# A nanobody against thiamine-monophosphate kinase, substitution by substitution

Our target was thiamine-monophosphate kinase (ThiL) from Prochlorococcus marinus, the enzyme that makes the cofactor thiamine diphosphate. The site was a patch of helices and adjoining loops, and the binder was a 120-residue nanobody.

Target sequence: MLKEENTQEILHDLGEQEILNRLRKYMDYGQIDDDTALIKSYKKELIINTDMLVEDVHFSEITTNPNHIGWKAVATNLSDLACSGLEEVIGITVGLSAPSSTPWSWVDGVYTGIKAALNKFGGKLLGGDCSNGKQKTLCITALGTKGPLNLHRSNARPGDYLITSGPHGLSRLGLSLLLSDPITKSINVPNLLKEHAIKAHQEPQPPIKALQTLLKCKPYAMPWNAAATDSSDGLLEAIESLCRSSNCTAVVDHKNLPKHADWPSGKQWNDWCLEGGEDFELVVSLPPNWAKAWLKAMPCTKAIGRMKEGPAKAMWSNGETIQKAMDTKFEHF

Starting nanobody: QLQLVESGGGLVQAGGSLRLSCTASGFEYDMGWFRQGPGKEREFVASIYFSGGSTYYADSVKGRFTISRDNAKNTLYLQMNSLKSEDTAVYYCAAVYQMRTREPKEYNYWGKGTRVTVSS

Computed backbone of the complex, before any changes:
């Protein structure tokens, strides 16, 4: 018995009707048959976010597979909602563009990852669209209810503690490990750190638990206002964004950088911690009593510095301005 | 309380195949298979993320064993091919909300195990 060709199912051969029929399992019954999703009236403010993931810009087959891509697309959107005070995820829509030659297994993997992330963090797949295109692209719009916290980058005040919800640089290290970057070979990175870093890169966690704990820890008399942003574009960028929006100086203690316990020493590793990106943690500025309560309630948090009166910039505790070492500001154009 | 129930163990000849299953009362977990041979410590066999996207194998089983999951059925599988006598062990299903490493101490929930015996 001789087989001459691989007969893997591709989107061209299935056609639109069969693709829609197969996607039915990822949605509530009947939803795939409607052009729109009905969102019932809420008594709360709604928040909405849209992000795109583009092949060879935000993901590649070298470092991620379809399940990782679907998961990351959801996690990215939910991180943005969390930084706006998300209470409950209502759901998402998915725009998918891929070449007609794309295997069905790729699309199925993406939706498997999407559904897994929704099952873990909340919300439903509300609908979407699938189209032919030259470059694999996901566009996800996420919708949620806003909770009581008024989280905004402009809410930082002099005297606040600057706190991260978790360690930084792990996703960047994971990327380098998956690419077999020579720097990761020249230094003996502990196996447990490698495993954690790869997981952080491929299956990021949006900071929803950190947000929920932050809410629970609010002292009774404190206002519902706090400053927050996520660290998806890097920790230093997040800190500088808080400074710019609040017109405050951040004073960071170098010894309190939010490093993994086994994080290597050296300039490269400090640069990755500050500028690596895709860590999806909260970076928060809080009044002291609230800060102390959060730090106690959630062990992965770390106080990295203080907000002070002064120009809108980030400084080391010795007074030197924190300098960007990497070209980490991603610009599409 | 997450409950894990393994099945599919039994007696098989060397070179044969078995498929283990683990049903779970909830399924939003990273999961793995471990095994313990007679007089030996429990050892890692395979693991899989909840997303289904990443699988990892012990060197001793690579190419012979396949881990998979069906989230709709809340079921984890281990397909074991080309079985050897050294694969004889009690096989355990394990779960954790978020796996950071593959060490047994990362796993919060364990099944009772299913016995696999490979005869020559």
């Amino acid at each position: 018995m001789l087989k001459e060709e691989n007969t893997q199912e591709i989107l061209h051969d299935l056609g639109e009707q069969e693709i829609l029929n197969r996607l039915r399992k990822y949605m509530d019954y009947g939803q795939i048959d409607d052009d729109t999703a009905l969102i019932k009236s809420y008594k709360k403010e709604l928040i909405i976010n849209t992000d795109m993931l583009v092949e060879d810009v935000h993901f590649s087959e070298i470092t991620t597979n379809p399940n990782h891509i679907g998961w990351k697309a959801v996690a990215t959107n939910l991180s943005d909602l969390a930084c706006s005070g998300l209470e409950e995820v209502i759901g998402i829509t998915v725009g998918l563009s891929a070449p007609s030659s794309t295997p069905w297994s790729w699309v199925d993997g993406v939706y498997t990852g999407i559904k897994a992330a929704l099952n873990k963090f909340g919300g439903k797949l509300l609908g979407g669209d699938c189209s032919n295109g030259k470059q694999k692209t996901l566009c996800i719009t996420a919708l949620g209810t806003k909770g009581p916290l008024n989280l905004h980058r402009s809410n930082a005040r002099p005297g606040d503690y600057l706190i991260t919800s978790g360690p930084h640089g792990l996703s960047r290290l994971g990327l380098s490990l998956l690419l077999s970057d020579p720097i990761t070979k020249s230094i003996n990175v502990p196996n447990l750190l490698k495993e954690h870093a790869i997981k952080a890169h491929q299956e990021p966690q949006p900071p929803i638990k950190a947000l929920q704990t932050l809410l629970k820890c609010k002292p009774y008399a404190m206002p519902w206002n706090a400053a927050a942003t996520d660290s998806s574009d890097g920790l230093l960028e997040a800190i500088e964004s808080l400074c710019r929006s609040s017109n405050c100086t951040a004073v960071v203690d170098h010894k309190n950088l939010p490093k993994h316990a086994d994080w290597p020493s050296g300039k490269q590793w400090n640069d990755w911690c500050l500028e690596g990106g895709e860590d999806f943690e909260l970076v928060v500025s809080l009044p002291p009593n609230w800060a102390k309560a959060w730090l106690k309630a959630m062990p992965c948090t770390k106080a990295i510095g203080r907000m002070k009166e002064g120009p809108a910039k980030a400084m080391w505790s010795n007074g030197e301005t924190i300098q960007k070492a990497m070209d980490t500001k991603f610009e599409h154009f | 309380q997450l409950q894990l129930v393994e099945s599919g163990g039994g007696l098989v000849q060397a070179g044969g195949s078995l498929r283990l299953s683990c049903t779970a009362s909830g399924f939003e977990y990273d999961m793995g298979w471990f095994r313990q041979g007679p007089g030996k410590e429990r050892e890692f066999v395979a693991s899989i993320y909840f997303s289904g996207g990443s699988t990892y194998y012990a060197d001793s089983v690579k190419g012979r064993f396949t881990i998979s999951r069906d989230n709709a059925k809340n079921t984890l599988y281990l397909q074991m091919n080309s079985l050897k006598s050294e694969d004889t062990a009690v096989y355990y299903c394990a779960a954790v909300y978020q796996m950071r490493t593959r060490e047994p101490k990362e796993y919060n929930y364990w099944g009772k195990g299913t016995r696999v015996t490979v005869s020559s």

Every structure and outcome here was computed, and none was tested at the bench. Numbering runs sequentially along each chain, without an antibody scheme.

Picture the site in two parts. The nanobody's second binding loop, CDR2, met target residues N65, N67, H68, W71 and E203. Its third, CDR3, lay along the target helix bearing L192, E195, H196 and K199. Each mutant was compared with the parent sequence, meaning the best design up to that point.

## The contacts around target E203 and K199

The first mutant, S51->Y + E103->I, was predicted to weaken binding greatly. In the parent sequence, binder S51 had rested against target W71 and hydrogen-bonded to N67 and E203, while binder E103 had touched target L192. The mutant could not be placed reliably. A tyrosine may have been too bulky for the serine's niche, but the two substitutions were not separated. Neither was kept.

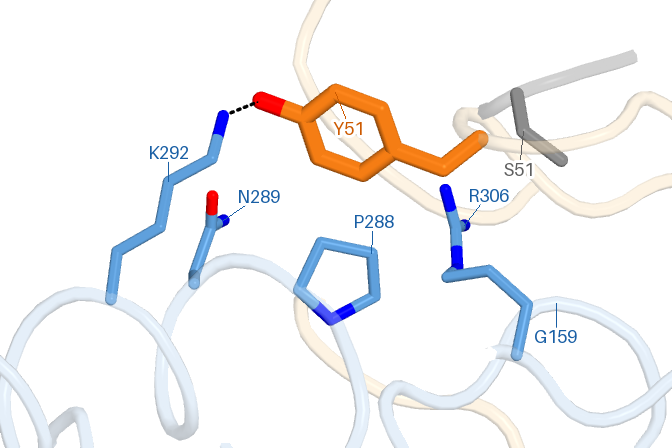
S51->Y, with the old binder laid onto the new pose, the old side chain in gray, the new in orange, and target G159, P288, N289, K292 and R306 in blue. These views use one predicted model apiece and draw its polar contacts as dashes; the text follows the consensus of the predictions, so the two can differ.

With Y49->A + Y97->K, predicted binding was sharply reduced. Binder Y49 had leaned on target K199 and E203, and binder Y97 had lain against target K120, hydrogen-bonding to it through the backbone. No dependable complex emerged. Removing two rings and putting a positive charge beside K120 could both have hurt, and the starting design stayed in place.

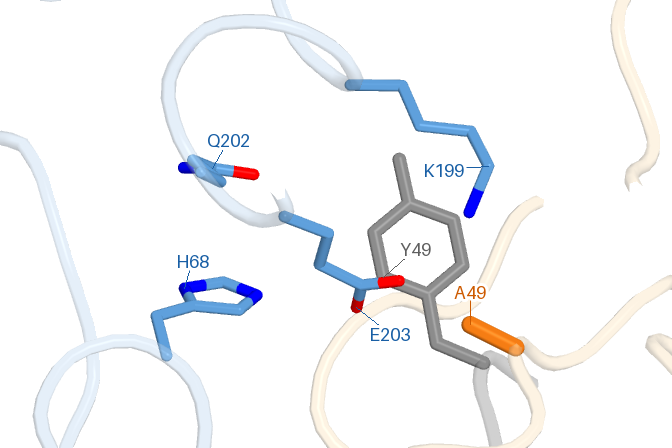
Y49->A, shown with target H68, K199, Q202 and E203.

Next came Y49->S + R100->S, which was expected to enhance affinity. At binder position 49, ring packing gave way to a serine hydrogen bond with target E203. Binder R100 had packed against target H196 and shared a backbone hydrogen bond with it, whereas S100 only grazed K199.

The neighbours adjusted too. Binder M99 and E106 gained packing against target H196 and L192 respectively, and the binder's G53 backbone bonded to target H68, although binder S51, S54 and M99 lost hydrogen bonds. Perhaps smaller side chains let the loops settle better, but neither substitution could be credited alone. This mutant became the parent sequence.

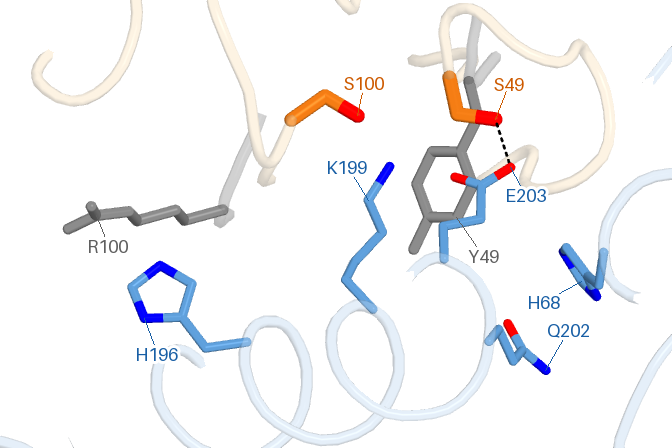
Y49->S + R100->S, shown with target H68, H196, K199, Q202 and E203.

## The flanks at target L192 and W71

The modelled interface deteriorated badly with E106->W in CDR3. The binder's glutamate had touched target L192 and hydrogen-bonded to H196, and the tryptophan mutant had no trustworthy placement. An indole ring is much larger than a carboxylate and cannot accept the same hydrogen bond, so losing that polar fit was a plausible cause. The glutamate stayed.

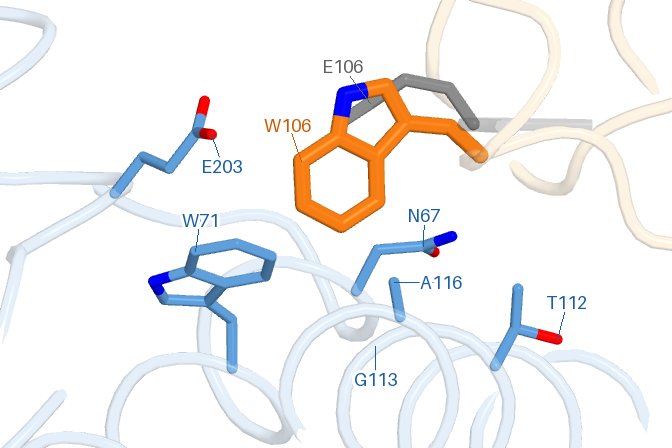
E106->W, with the old binder laid onto the new pose and target N67, W71, T112, A116 and E203 drawn.

In CDR2, F50->V was predicted to strengthen binding. The phenylalanine had spread across target W71, A116, N119 and K120, while valine touched only W71. Elsewhere, binder E28 gained packing against target K120, binder S51 against target N67, and binder S54 recovered a hydrogen bond to target Q202. Binder T101 lost contact with target E195. A compact hydrophobic side chain may have let the rest of the loop sit closer, and V50 was carried forward.

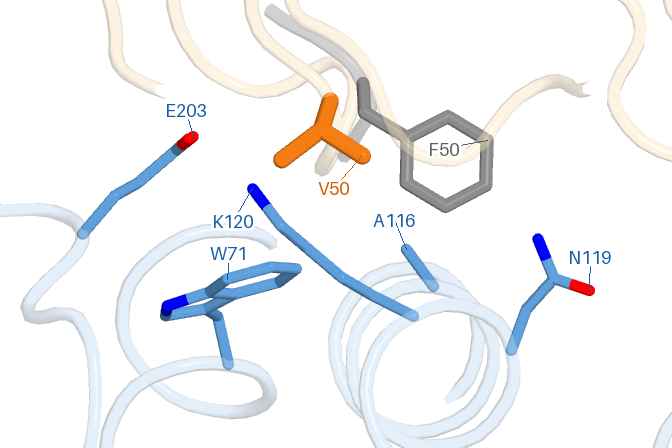
F50->V, shown with target W71, A116, N119, K120 and E203.

## The target helix from H196 to A200

M99->Y left predicted binding essentially unchanged. By then this CDR3 methionine packed only against target K199, and tyrosine reached H196 and A200 as well. The binder's S100 backbone gained a hydrogen bond to target K199 and binder T101 returned to target E195, but binder R102 lost its salt bridge to E195. The gains and the loss may have cancelled, and the substitution was not adopted.

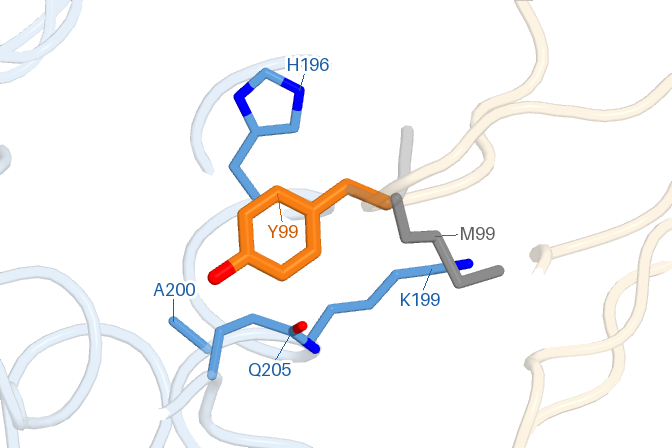
M99->Y, shown with target H196, K199, A200 and Q205.

At the same position, M99->Q was expected to leave affinity about where it was. Glutamine kept the contact with target K199 and added packing and a hydrogen bond at H196. Next door, binder Q98 traded its packing against target Q205 for a backbone hydrogen bond to K199. A new hydrogen bond often does little more than replace one to water, which might explain the draw. The parent sequence stood.

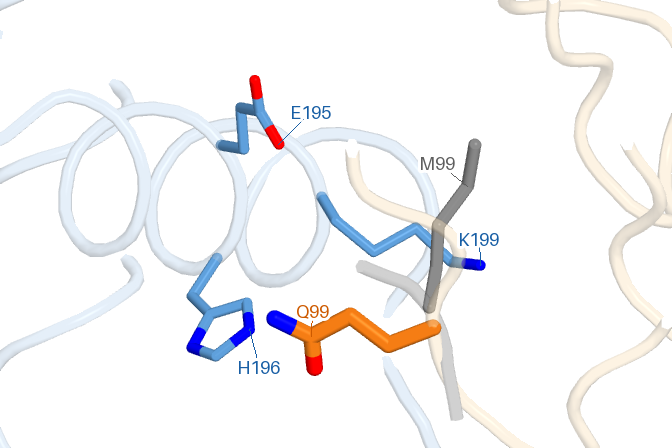
M99->Q, shown with target E195, H196 and K199.

Y56->E, just beyond CDR2, was predicted to weaken binding severely. The tyrosine had only brushed target I198 and K199, and the mutant gave no credible complex, so the contacts did not explain a loss this large. The ring may have supported the binder's own loops, or the added charge may have been unwelcome. Y56 was retained.

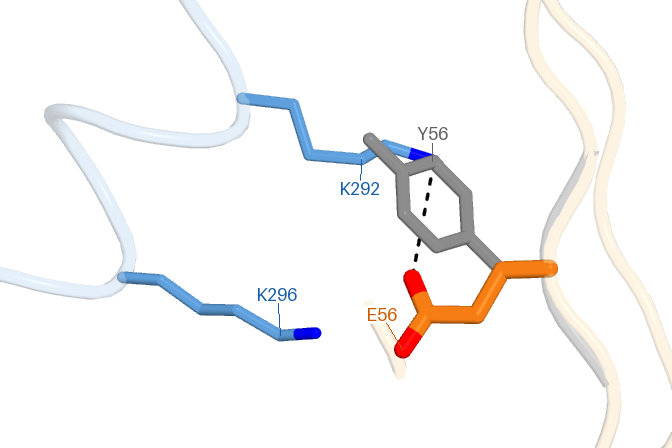
Y56->E, with the old binder laid onto the new pose and target K292 and K296 drawn.

With M99->W, the modelled interface improved. Where methionine had met only target K199, tryptophan covered H196, K199, A200 and Q205 and hydrogen-bonded to the backbone of E203. As with tyrosine, binder S100 gained a backbone bond to target K199, binder T101 packed against target E195, and binder R102 lost its salt bridge.

Those shared changes make the comparison useful. What set tryptophan apart was its reach to Q205 and its bond to the target backbone, suggesting that the broader ring and its NH donor supplied the advantage. W99 joined the parent sequence.

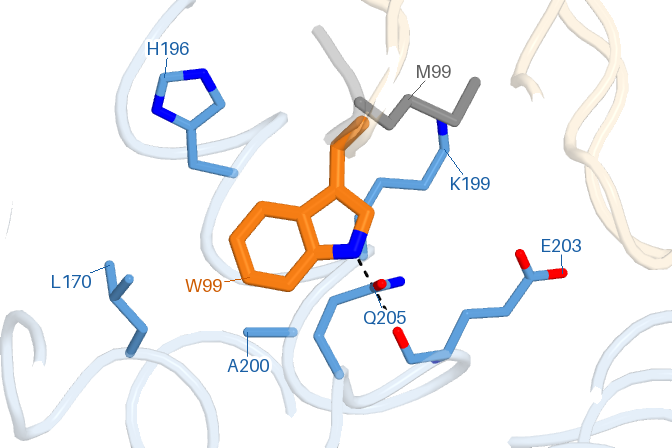
M99->W, shown with target L170, H196, K199, A200, E203 and Q205.

## The polar contacts at target N65, H68 and H196

Predicted binding was greatly reduced by G53->D. This CDR2 glycine had used its backbone to hydrogen-bond with target N65, and with aspartate the nanobody's position became uncertain. Glycine fits tight spaces and allows backbone angles that other residues resist, and the turn may have needed either property. The substitution was dropped.

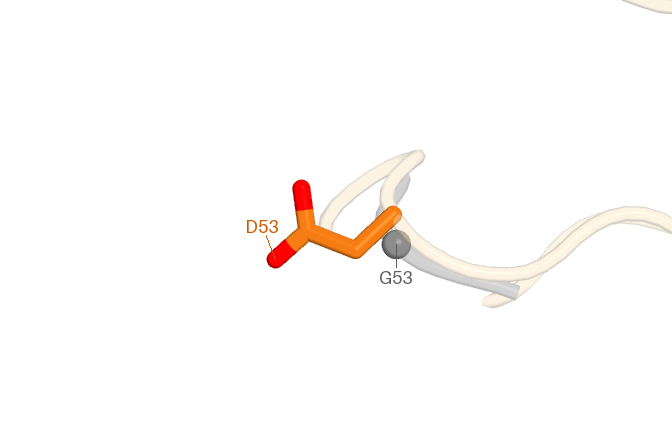
G53->D, with the old binder laid onto the new pose.

G53->Q was expected to reduce affinity steeply as well. Again, no reliable arrangement replaced the one bonded to target N65. Because glutamine is neutral, negative charge alone could not account for both results, and simply having a side chain here seemed the likelier problem. Glycine remained.

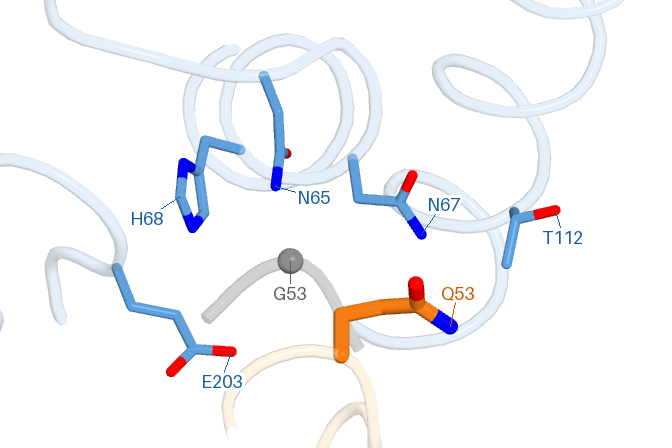
G53->Q, shown with target N65, N67, H68, T112 and E203.

Back in CDR3, E106->N was predicted to weaken binding markedly and was set aside. The glutamate's contacts with target L192 and H196 gave way to a complex too uncertain to read. Asparagine can form hydrogen bonds, but it is shorter and uncharged. Taken with the tryptophan result, this suggested a need for glutamate's reach, its charge, or both.

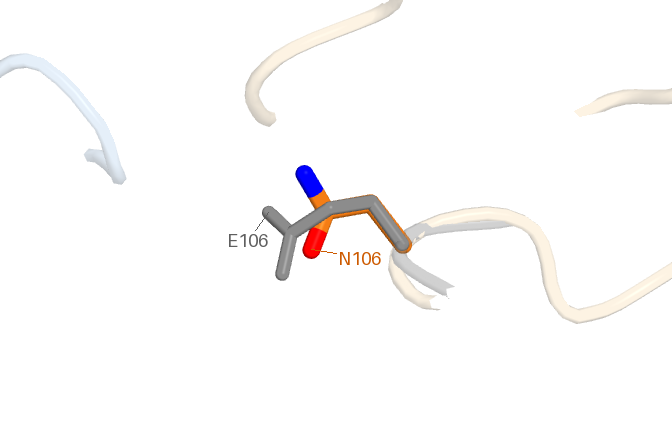
E106->N, with the old binder superimposed on the new pose.

For S51->Q, predicted binding was about unchanged. Glutamine preserved the backbone bond to target N67 and the contact with W71, and it also packed against N67 and H68, but serine's hydrogen bond to E203 was gone. Binder W99 gained contact with target L170, while binder S49 lost its bond to target E203 and binder S100 its backbone bond to target K199. Added packing apparently offset the lost hydrogen bonds, and the parent sequence kept its serine.

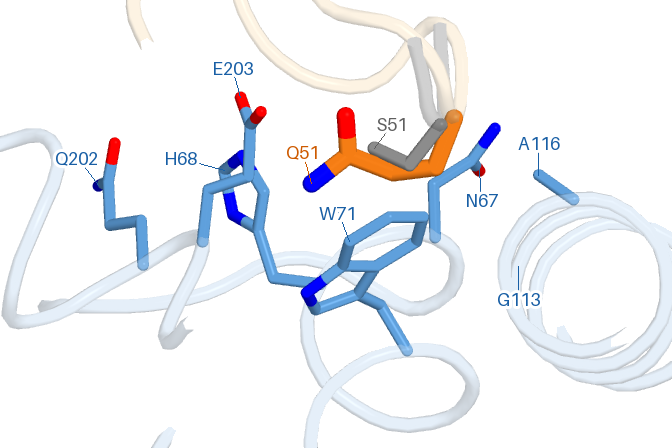
S51->Q, shown with target N67, H68, W71, Q202 and E203.

With S54->K, the modelled interface deteriorated severely. The binder's serine had hydrogen-bonded to target H68 and Q202, and the lysine mutant found no convincing placement. A long, positively charged side chain probably could not fit where a short hydroxyl had linked those residues. S54 was kept.

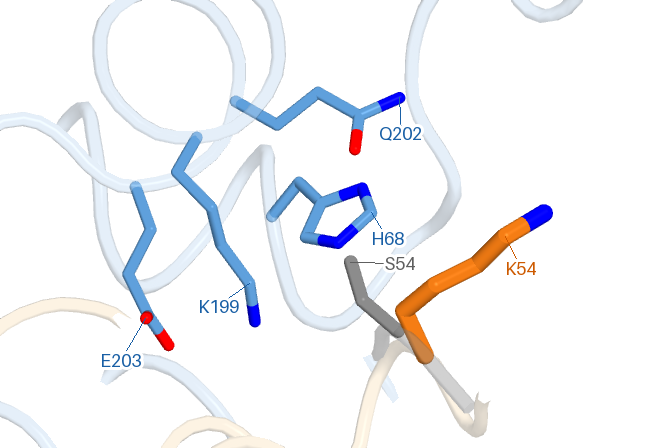
S54->K, shown with target H68, K199, Q202 and E203.

## The interface as a whole

The best design in the series carried Y49->S + F50->V + M99->W + R100->S. Its predicted binding was greatly improved over the start, although confidence in the modelled interface was only moderate.

Final nanobody: QLQLVESGGGLVQAGGSLRLSCTASGFEYDMGWFRQGPGKEREFVASISVSGGSTYYADSVKGRFTISRDNAKNTLYLQMNSLKSEDTAVYYCAAVYQWSTREPKEYNYWGKGTRVTVSS

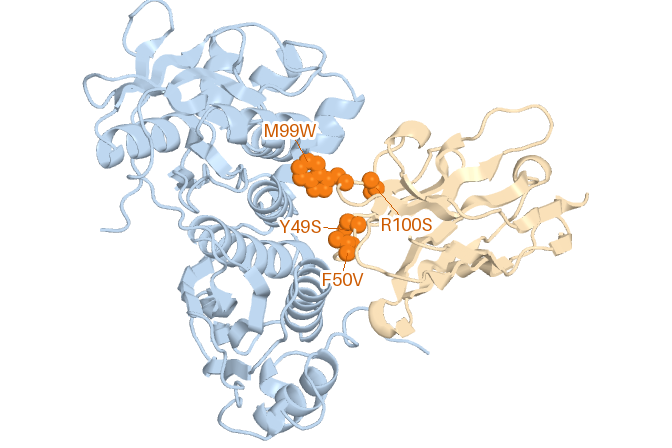
The whole final complex, with the target in pale blue, the binder in pale orange and the side chains that differ from the start as orange spheres.

So what did this target want? In CDR2, the predictions favored small side chains: serine at 49 bonding to target E203, valine at 50 against target W71, glycine at 53 beside target N65, and serine at 54 linking target H68 and Q202. Binder position 51 accepted serine or glutamine.

In CDR3, they favored tryptophan at 99, lying across the target helix and bonding to the E203 backbone, and glutamate at 106 against target L192 and H196. Binder S100, tested only alongside S49, bonded to target K199. Supporting contacts included the binder's D30 salt bridge to target K199, its Y97 against target K120, and its T101 and R102 at target E195.

The predictions argued against giving binder position 53 a side chain, putting lysine at 54, exchanging Y56 for an acid, or replacing E106. Overall, they favored a compact CDR2 with its hydrogen bonds intact, and a broad aromatic hydrogen-bond donor at position 99.